The target was the RCK C-terminal domain of the putative transport protein NT01EI_3867 from Edwardsiella ictaluri.

Target sequence: RDFDSRNGHSHELLQTMNIMVRNPNLSGLSIQEVPILNSDTIVCSRLKRGDFLMVPLPTTQIESGDLLHLVGQKQELENARLVIGE

Starting minibinder sequence: NLSREIKIQFAEEEKKVKIFIKLLKQNPDDEDNKEQARDLADQFKELIKKVPGADVSAFYELKDLLQ

In silico complex, binder last:
Amino acid sequence: RDFDSRNGHSHELLQTMNIMVRNPNLSGLSIQEVPILNSDTIVCSRLKRGDFLMVPLPTTQIESGDLLHLVGQKQELENARLVIGE
Amino acid sequence: NLSREIKIQFAEEEKKVKIFIKLLKQNPDDEDNKEQARDLADQFKELIKKVPGADVSAFYELKDLLQ
């Protein structure tokens, strides 16, 4: 009943992750100024600040406490989480 | 000058739209992804209006997936 999970179909799947900005060094930077958010393989599709929800632009400035909704492959999202916050 | 900023915004939003096309094809019945894609499409439509001669193919491909 413990089958090997070598089917592999999830390796290339896009996933979503919500990441709170907890790295204070990012506060005040725009999305285009943060390399991990500017890669060809990750998209920030939403930014929530308190009760305010928006579709961010490259020029949108981020602040500590923002909740970023990201789309990308699992490995890249986990790397982004380590850089941005948790 | 302002035109440069809008062209940069257009390229970034086009990239987001293309990624969402892949996401919707992967999970075509996911309503949360569709809702996000509709908001993204609305924003991209406004940028298309500001860029003369804009390539609109990604916009219409996304709209086709949103039914």

All structures and binding changes described here were predicted by computation, not observed in experiments.

I'd call the first mutant, Lys22Glu, a predicted winner for binding the target. Position 22, on the binder's first helix, only grazed target Leu14, whether it held lysine or glutamate. Reversing the charge may have improved the wider electrostatics, but the contacts did not explain the gain. This mutant became the running best.

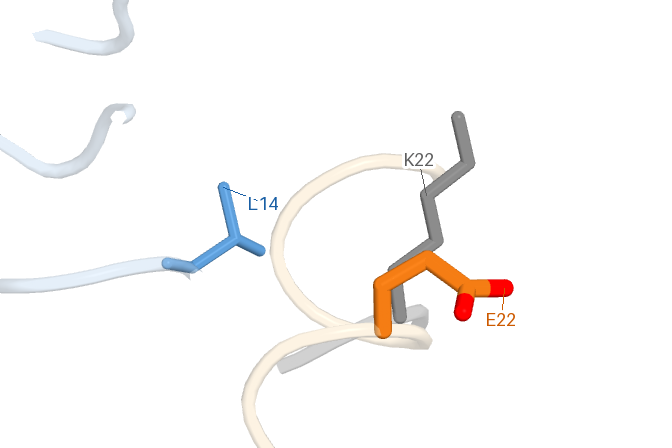
Lys22Glu beside target Leu14, with the old side chain in gray, the new one in orange and the target residue in blue. Only one of the repeated predictions is pictured each time, with dashes for its possible hydrogen bonds; the text follows the consensus of the predictions, so the two can differ.

With Gln43Val/Lys45Glu on the binder's second helix, predicted affinity increased relative to the running best. Binder Gln43 had rested against target Val55 and Leu57, and the smaller valine kept only Val55, a reasonable hydrophobic partner for it. Binder position 45 had no lasting contact with the target before or after. Neither swap could be credited alone, and both were carried forward.

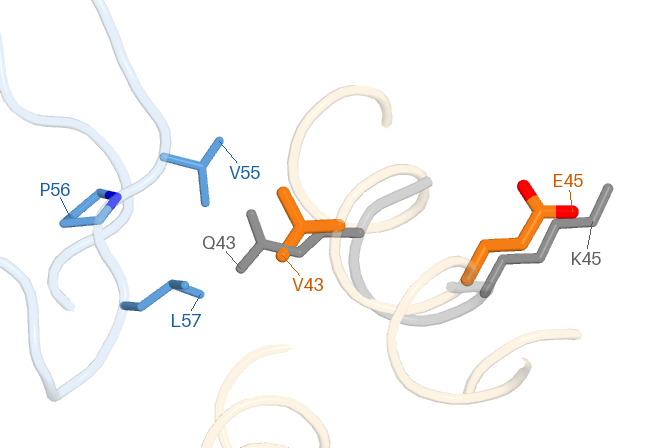
Gln43Val/Lys45Glu, shown with target Val55, Pro56 and Leu57.

Modeling suggested that, upon Gln26Lys, the binder lost a great deal of affinity for the target. Gln26, at the end of the first helix, had lain against target Leu13 and Leu14 and hydrogen-bonded to the Leu14 backbone. With lysine, the binder could not be placed reliably. A longer, charged side chain was probably a poor substitute for the neutral amide, and the swap was dropped.

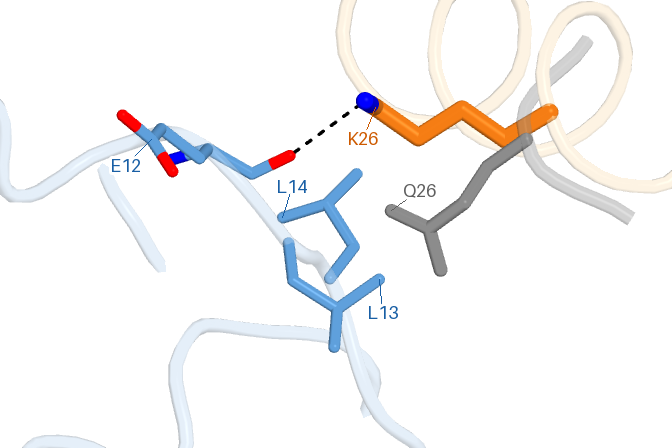
Gln26Lys near target Glu12, Leu13 and Leu14.

Our calculations indicated that Gln26Glu/Gln36Ala strongly disfavored complex formation with the target. Glutamate has nearly the shape of glutamine, but it cannot donate a hydrogen bond and would bring a charge next to target Leu13 and Leu14. On the second helix, alanine removed the amide that had bonded to target Ser45 and His69. No dependable binding mode emerged, so this mutant alone could not divide the blame. Neither swap was kept.

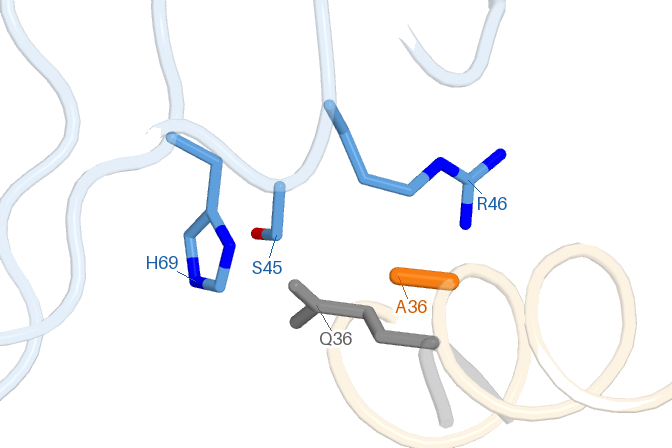
The Gln36Ala swap with target Ser45, Arg46 and His69.

I'd call binder Val43Trp a loser for predicted binding. The indole reached target Leu57 as well as Val55, but the first helix's contacts shifted. Binder Lys16 lost its hydrogen bond to the target Pro56 backbone, and binder Glu12 left target Pro58 and came near the like-charged target Asp40. The bulky ring seemed to disturb the fit more than its added packing was worth, so valine stayed.

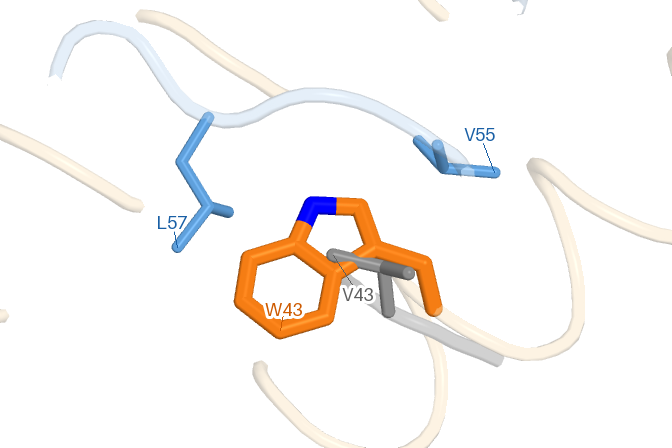
Binder Val43Trp with target Val55 and Leu57.

With Gln26Trp on the binder, computed affinity fell far below that of the running best. The complex was too uncertain for new contacts to be read. A large, rigid ring presumably could not reproduce the way glutamine fitted along target Leu13 and Leu14 while bonding to the backbone. Gln26 was retained.

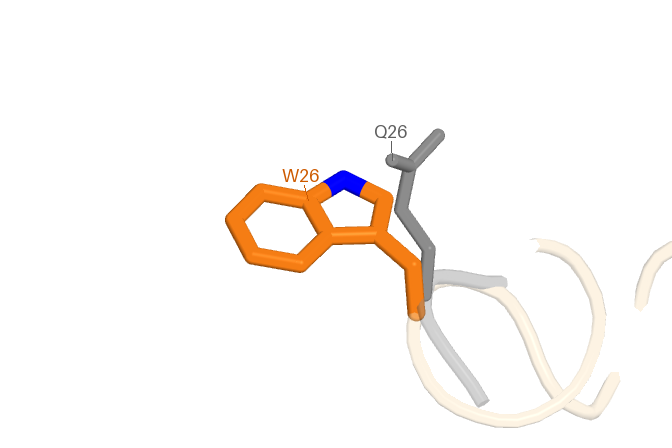
Gln26Trp with the old binder laid onto the new pose and no target residue near enough to draw.

Modeling suggested that, upon Leu2Glu/Val43Gln, the binder retained about the same affinity. Position 2, at the start of the first helix, did not engage the target in either form. Restoring binder Gln43 added target Leu57 to the Val55 contact, while the salt bridge to target Arg46 passed from binder Asp32 to Asp39. Glutamine and valine both appeared acceptable here, which cast doubt on valine as the source of the earlier gain. The running best was unchanged.

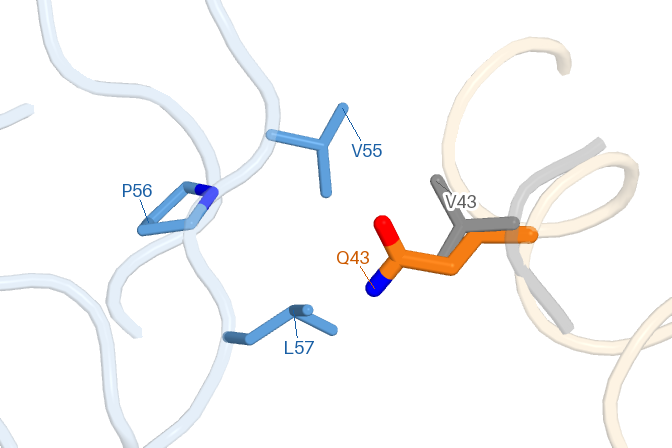
The binder's Val43Gln swap with target Val55, Pro56 and Leu57.

Our calculations indicated that Lys16Met/Val43Ala disfavored complex formation. Lys16, midway along the first helix, had leaned on target Val43 and donated a hydrogen bond to the target Pro56 backbone. Methionine cannot make that bond and only brushed the surrounding residues. Binder Ala43 still touched target Val55, though with less hydrophobic surface to offer. Either change could have contributed, and both were discarded.

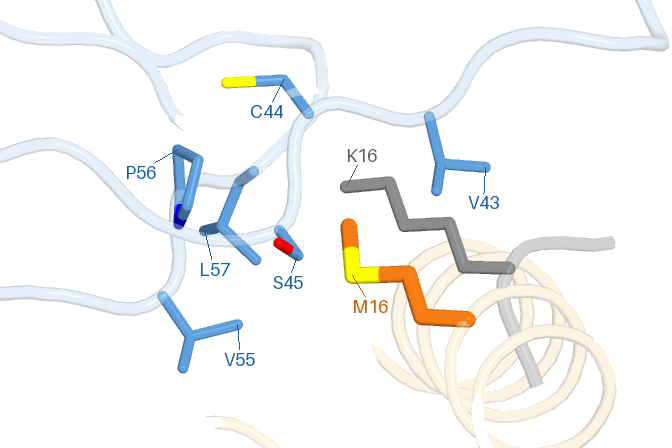
Lys16Met among target Val43, Cys44, Ser45, Val55, Pro56 and Leu57.

I'd call Gln26Lys/Glu45Lys a heavy loser for modeled binding. It again removed the amide bonded to the target Leu14 backbone, and again no trustworthy arrangement of the complex was found. Binder Glu45 had made no steady contact, and Gln26Lys alone had already caused a large loss, so that swap was probably enough to explain this one. The running best stood.

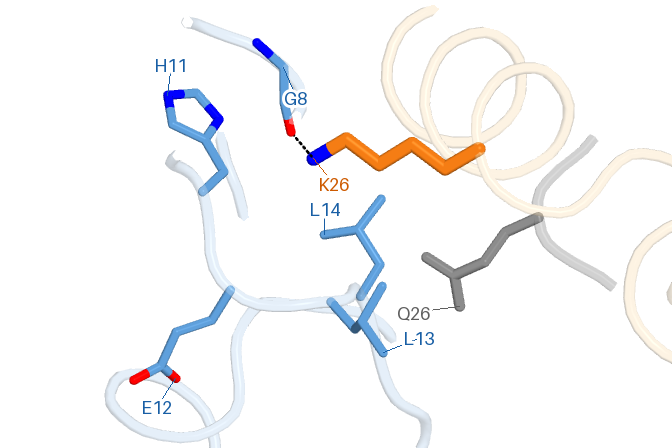
Gln26Lys with target Gly8, His11, Glu12, Leu13 and Leu14.

With Ile8Ala on the binder, predicted affinity rose slightly relative to the running best. Neither side chain at this first-helix position stayed in touch with the target, so the contacts offered no explanation. Alanine favors a helix more than the beta-branched isoleucine does, which may have helped a little. The swap was carried forward.

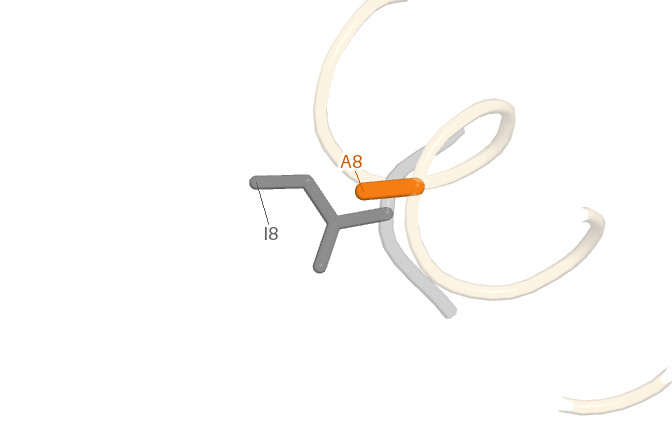
Ile8Ala, with no target residue close enough to be drawn.

Modeling suggested that, upon Leu2Arg/Ala54Ile, the binder's affinity was essentially unchanged. Position 2 on the first helix and position 54 in a loop both remained outside the interface. Elsewhere, binder Lys15 traded a salt bridge with target Asp40 for a hydrogen bond to the target Asn38 backbone, among other shifts that brought no net benefit. Neither swap was adopted.

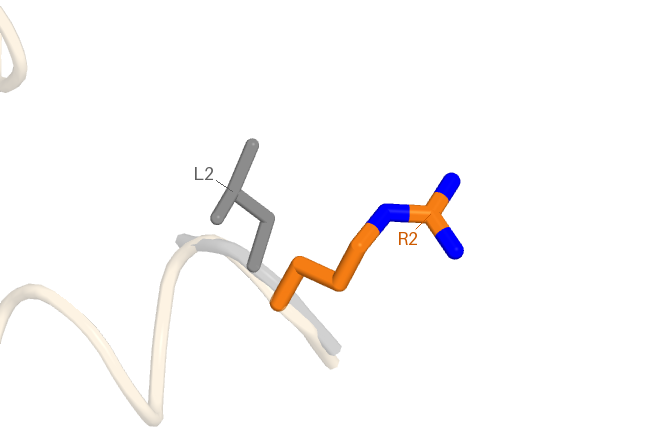
The Leu2Arg swap, with no target residue within drawing distance.

Our calculations indicated that Gln36Ala was roughly neutral toward complex formation. Alanine gave up the hydrogen bonds to target Ser45 and His69 but still lay against target Arg46, which binder Glu35 now touched too. Those bonds apparently added little, as can happen when polar groups bond about as well to water. This pointed to Gln26Glu as the likelier cause of the Gln26Glu/Gln36Ala loss. The running best kept Gln36.

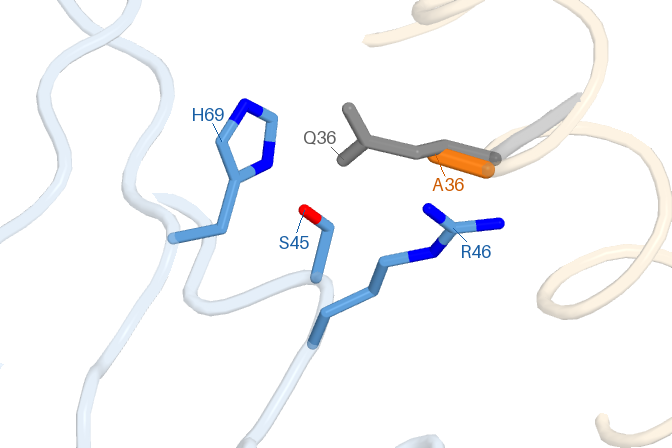
Gln36Ala opposite target Ser45, Arg46 and His69.

I'd call Glu13Leu/Ile19Phe a winner for predicted binding. On the first helix, Ile19 had contacted target Thr41 and Val43. Phenylalanine kept both and extended to target Leu14, Ile42 and Val71, a largely hydrophobic patch well suited to a broad ring. Binder Lys16 also gained a hydrogen bond to the target Cys44 backbone, while binder Leu13 merely skimmed target Leu57. The contacts made Phe19 the more plausible contributor, but it was not tested alone. Both swaps entered the running best.

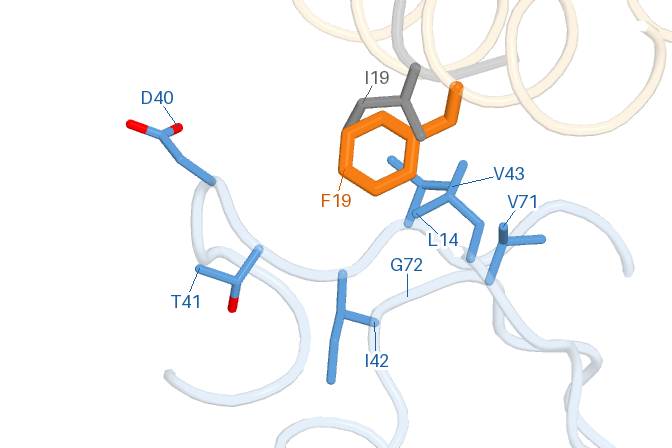
Ile19Phe with target Leu14, Thr41, Ile42, Val43, Val71 and their neighbors.

With Gln9Asp/Phe20Tyr/Leu40Ile on the binder, computed affinity increased greatly relative to the running best. On the first helix, Tyr20 kept the ring's packing against target Ser45 and Val71 and added a hydrogen bond to Ser45, while Asp9 reached target Leu57, which Gln9 had not. On the second helix, Ile40 met target Val55 as leucine had. Binder Lys16 also settled against target Ser45, Val55 and Pro56, although binder Gln36 let go of target His69. A closer overall fit may have been responsible, but no single swap was isolated. All three were carried forward.

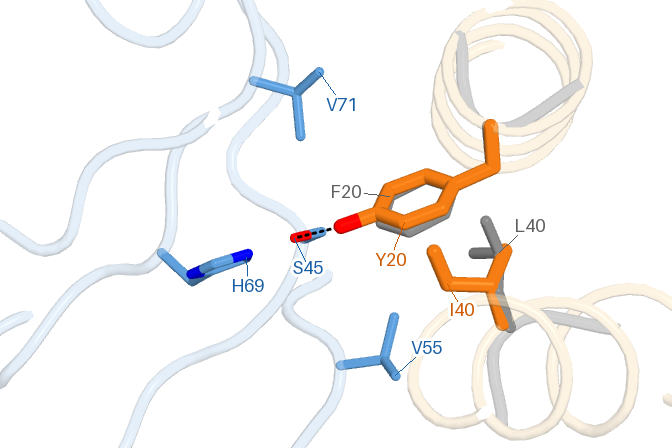
Phe20Tyr/Leu40Ile with target Ser45, Val55, His69 and Val71.

Modeling suggested that, upon Glu12Leu/Asn27Arg, the binder lost affinity for the target. Both new residues added contacts. Leu12, on the first helix, touched target Leu57 as well as Pro58, and Arg27 reached from a previously uninvolved loop position to bond with the target Leu14 backbone. Binder Lys16, however, drew away from target Ser45, Val55 and Pro56. These mixed changes did not clearly explain the loss, and the mutant was set aside.

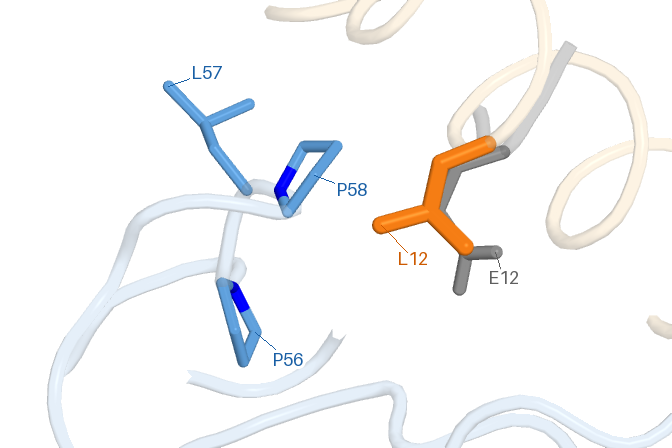
The Glu12Leu swap with target Pro56, Leu57 and Pro58.

Our calculations indicated that Glu12Leu/Ala41Leu was about neutral toward complex formation. Binder Leu12 again covered target Leu57 and Pro58, and binder Lys16 lost the same packing, while position 41 on the second helix stayed off the target. Since those changes were tolerated here, Asn27Arg became the likelier culprit in the preceding mutant, unless Leu41 was compensating indirectly. The running best did not change.

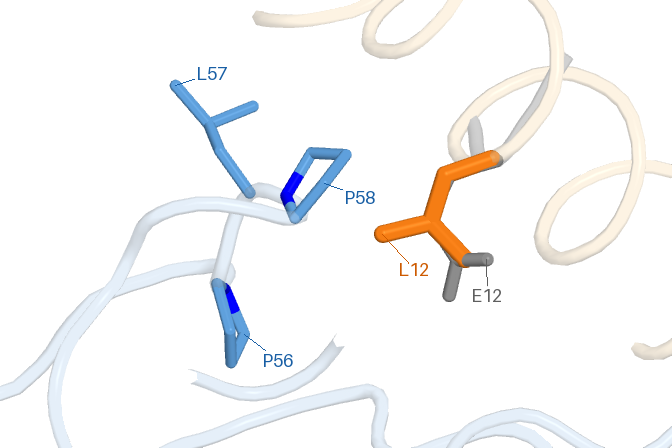
Glu12Leu alongside target Pro56, Leu57 and Pro58.

I'd call Leu23Asn a predicted loser by a wide margin. Leu23, one turn beyond Phe19 on the first helix, had nestled against target Leu14, Thr16 and Val71. With asparagine, no convincing docked structure was obtained. A polar amide would be costly to bury on this mostly nonpolar surface, and asparagine is also a poor helix former, either of which could account for the result. Leucine stayed.

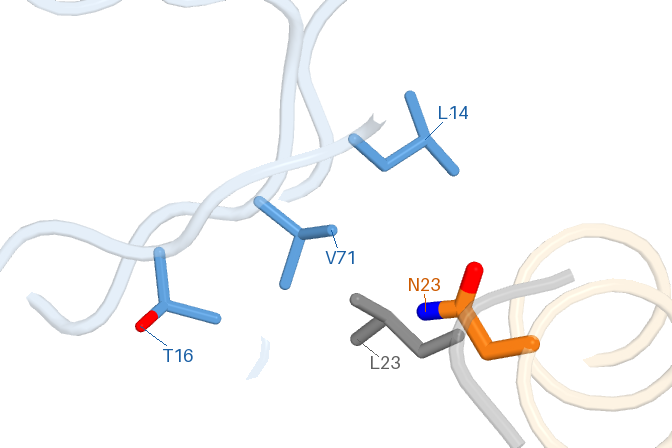
Leu23Asn with target Leu14, Thr16 and Val71.

With Asp9Phe/Lys16Thr/Glu22Leu on the binder's first helix, predicted affinity decreased sharply relative to the running best. Phe9 spread from target Leu57 onto Pro58 and Thr59, and Leu22 made firmer contact with target Leu14. The short Thr16 still touched target Val43 and Ser45, but lost target Val55 and the backbone hydrogen bonds to target Cys44 and Pro56. Lost reach at position 16 was a plausible cause, as was the removal of two acidic residues, including the previously helpful Glu22. None of the swaps was kept.

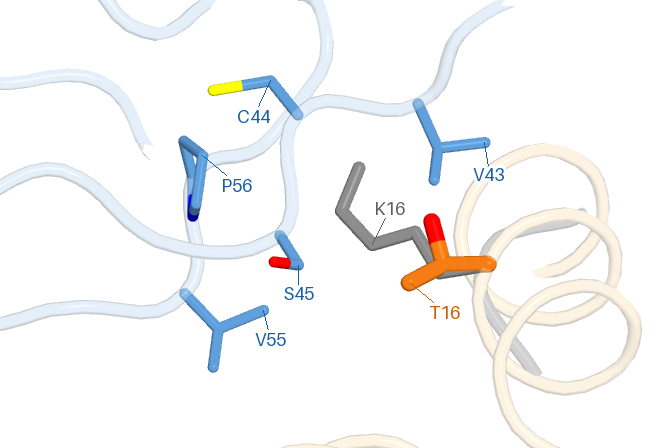
Lys16Thr among target Val43, Cys44, Ser45, Val55 and Pro56.

Modeling suggested that, upon Lys16Met/Tyr20Phe/Ala41Leu, the binder roughly retained its affinity. Met16 lacked lysine's backbone hydrogen bonds but still spanned target Val43 and Val55. Phe20 lost the bond to target Ser45 while staying against Ser45 and Val71, and Leu41 made no persistent contact. A new hydrogen bond from binder Glu5 to target Thr59 may have offset the losses. Even so, the polar bonds of Lys16 and Tyr20 appeared dispensable in this setting. The running best was retained.

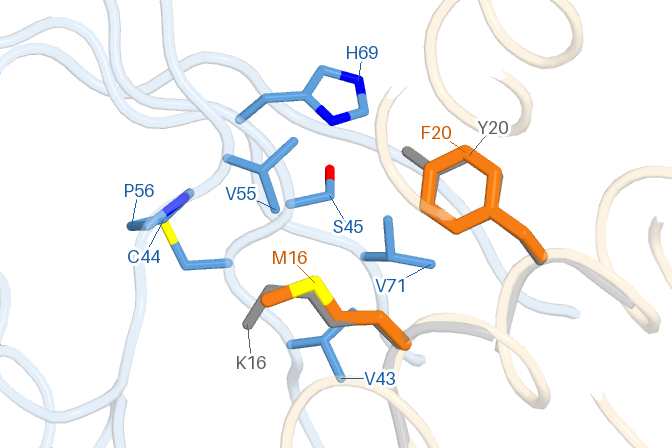
Lys16Met/Tyr20Phe with target Val43, Cys44, Ser45, Val55, Pro56, His69 and Val71.

The best design overall was the one reached with Gln9Asp/Phe20Tyr/Leu40Ile, which also carried Lys22Glu, Gln43Val/Lys45Glu, Ile8Ala and Glu13Leu/Ile19Phe. It was predicted to bind far better than the starting design, and its interface was modeled with confidence.

Final sequence: NLSREIKADFAELEKKVKFYIELLKQNPDDEDNKEQARDIADVFEELIKKVPGADVSAFYELKDLLQ

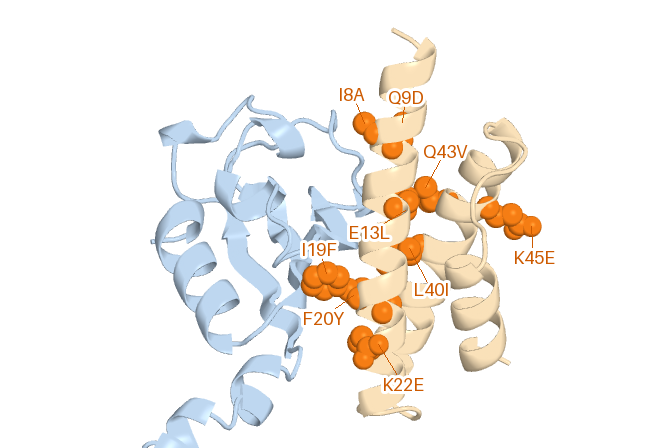
The whole final complex, with the target in pale blue, the binder in pale orange and the side chains that differ from the start as orange spheres.

Against this target, the predictions favored a first helix that laid hydrophobic side chains across target Leu14, Val43 and Val71. That meant leucine at binder position 23 and aromatic rings at 19 and 20, with Tyr20 in the best design but phenylalanine tolerated in one combination. They also favored the neutral amide of binder Gln26, bonded to the target Leu14 backbone. Binder position 16 seemed to need a long side chain reaching target Val43 and Val55. Lysine did this while bonding to the target Cys44 and Pro56 backbone, whereas methionine gave mixed results.

On the second helix, the favored design put medium-sized residues, Ile40 and Val43, against target Val55, and glutamine also appeared acceptable at binder position 43. Binder Gln36 bonded to target Ser45 and Arg46 in the final model, though alanine had been tolerated there earlier. Away from the main contacts, binder Glu22 helped and Ala8 helped slightly.

The predictions argued against lysine, tryptophan and probably glutamate at binder position 26, asparagine at 23 and tryptophan at 43. Less certainly, since they came with other swaps, they argued against threonine at 16 and arginine at 27. Extra contacts at the rim did not reliably improve predicted binding, so preserving the hydrophobic center and Gln26 came first.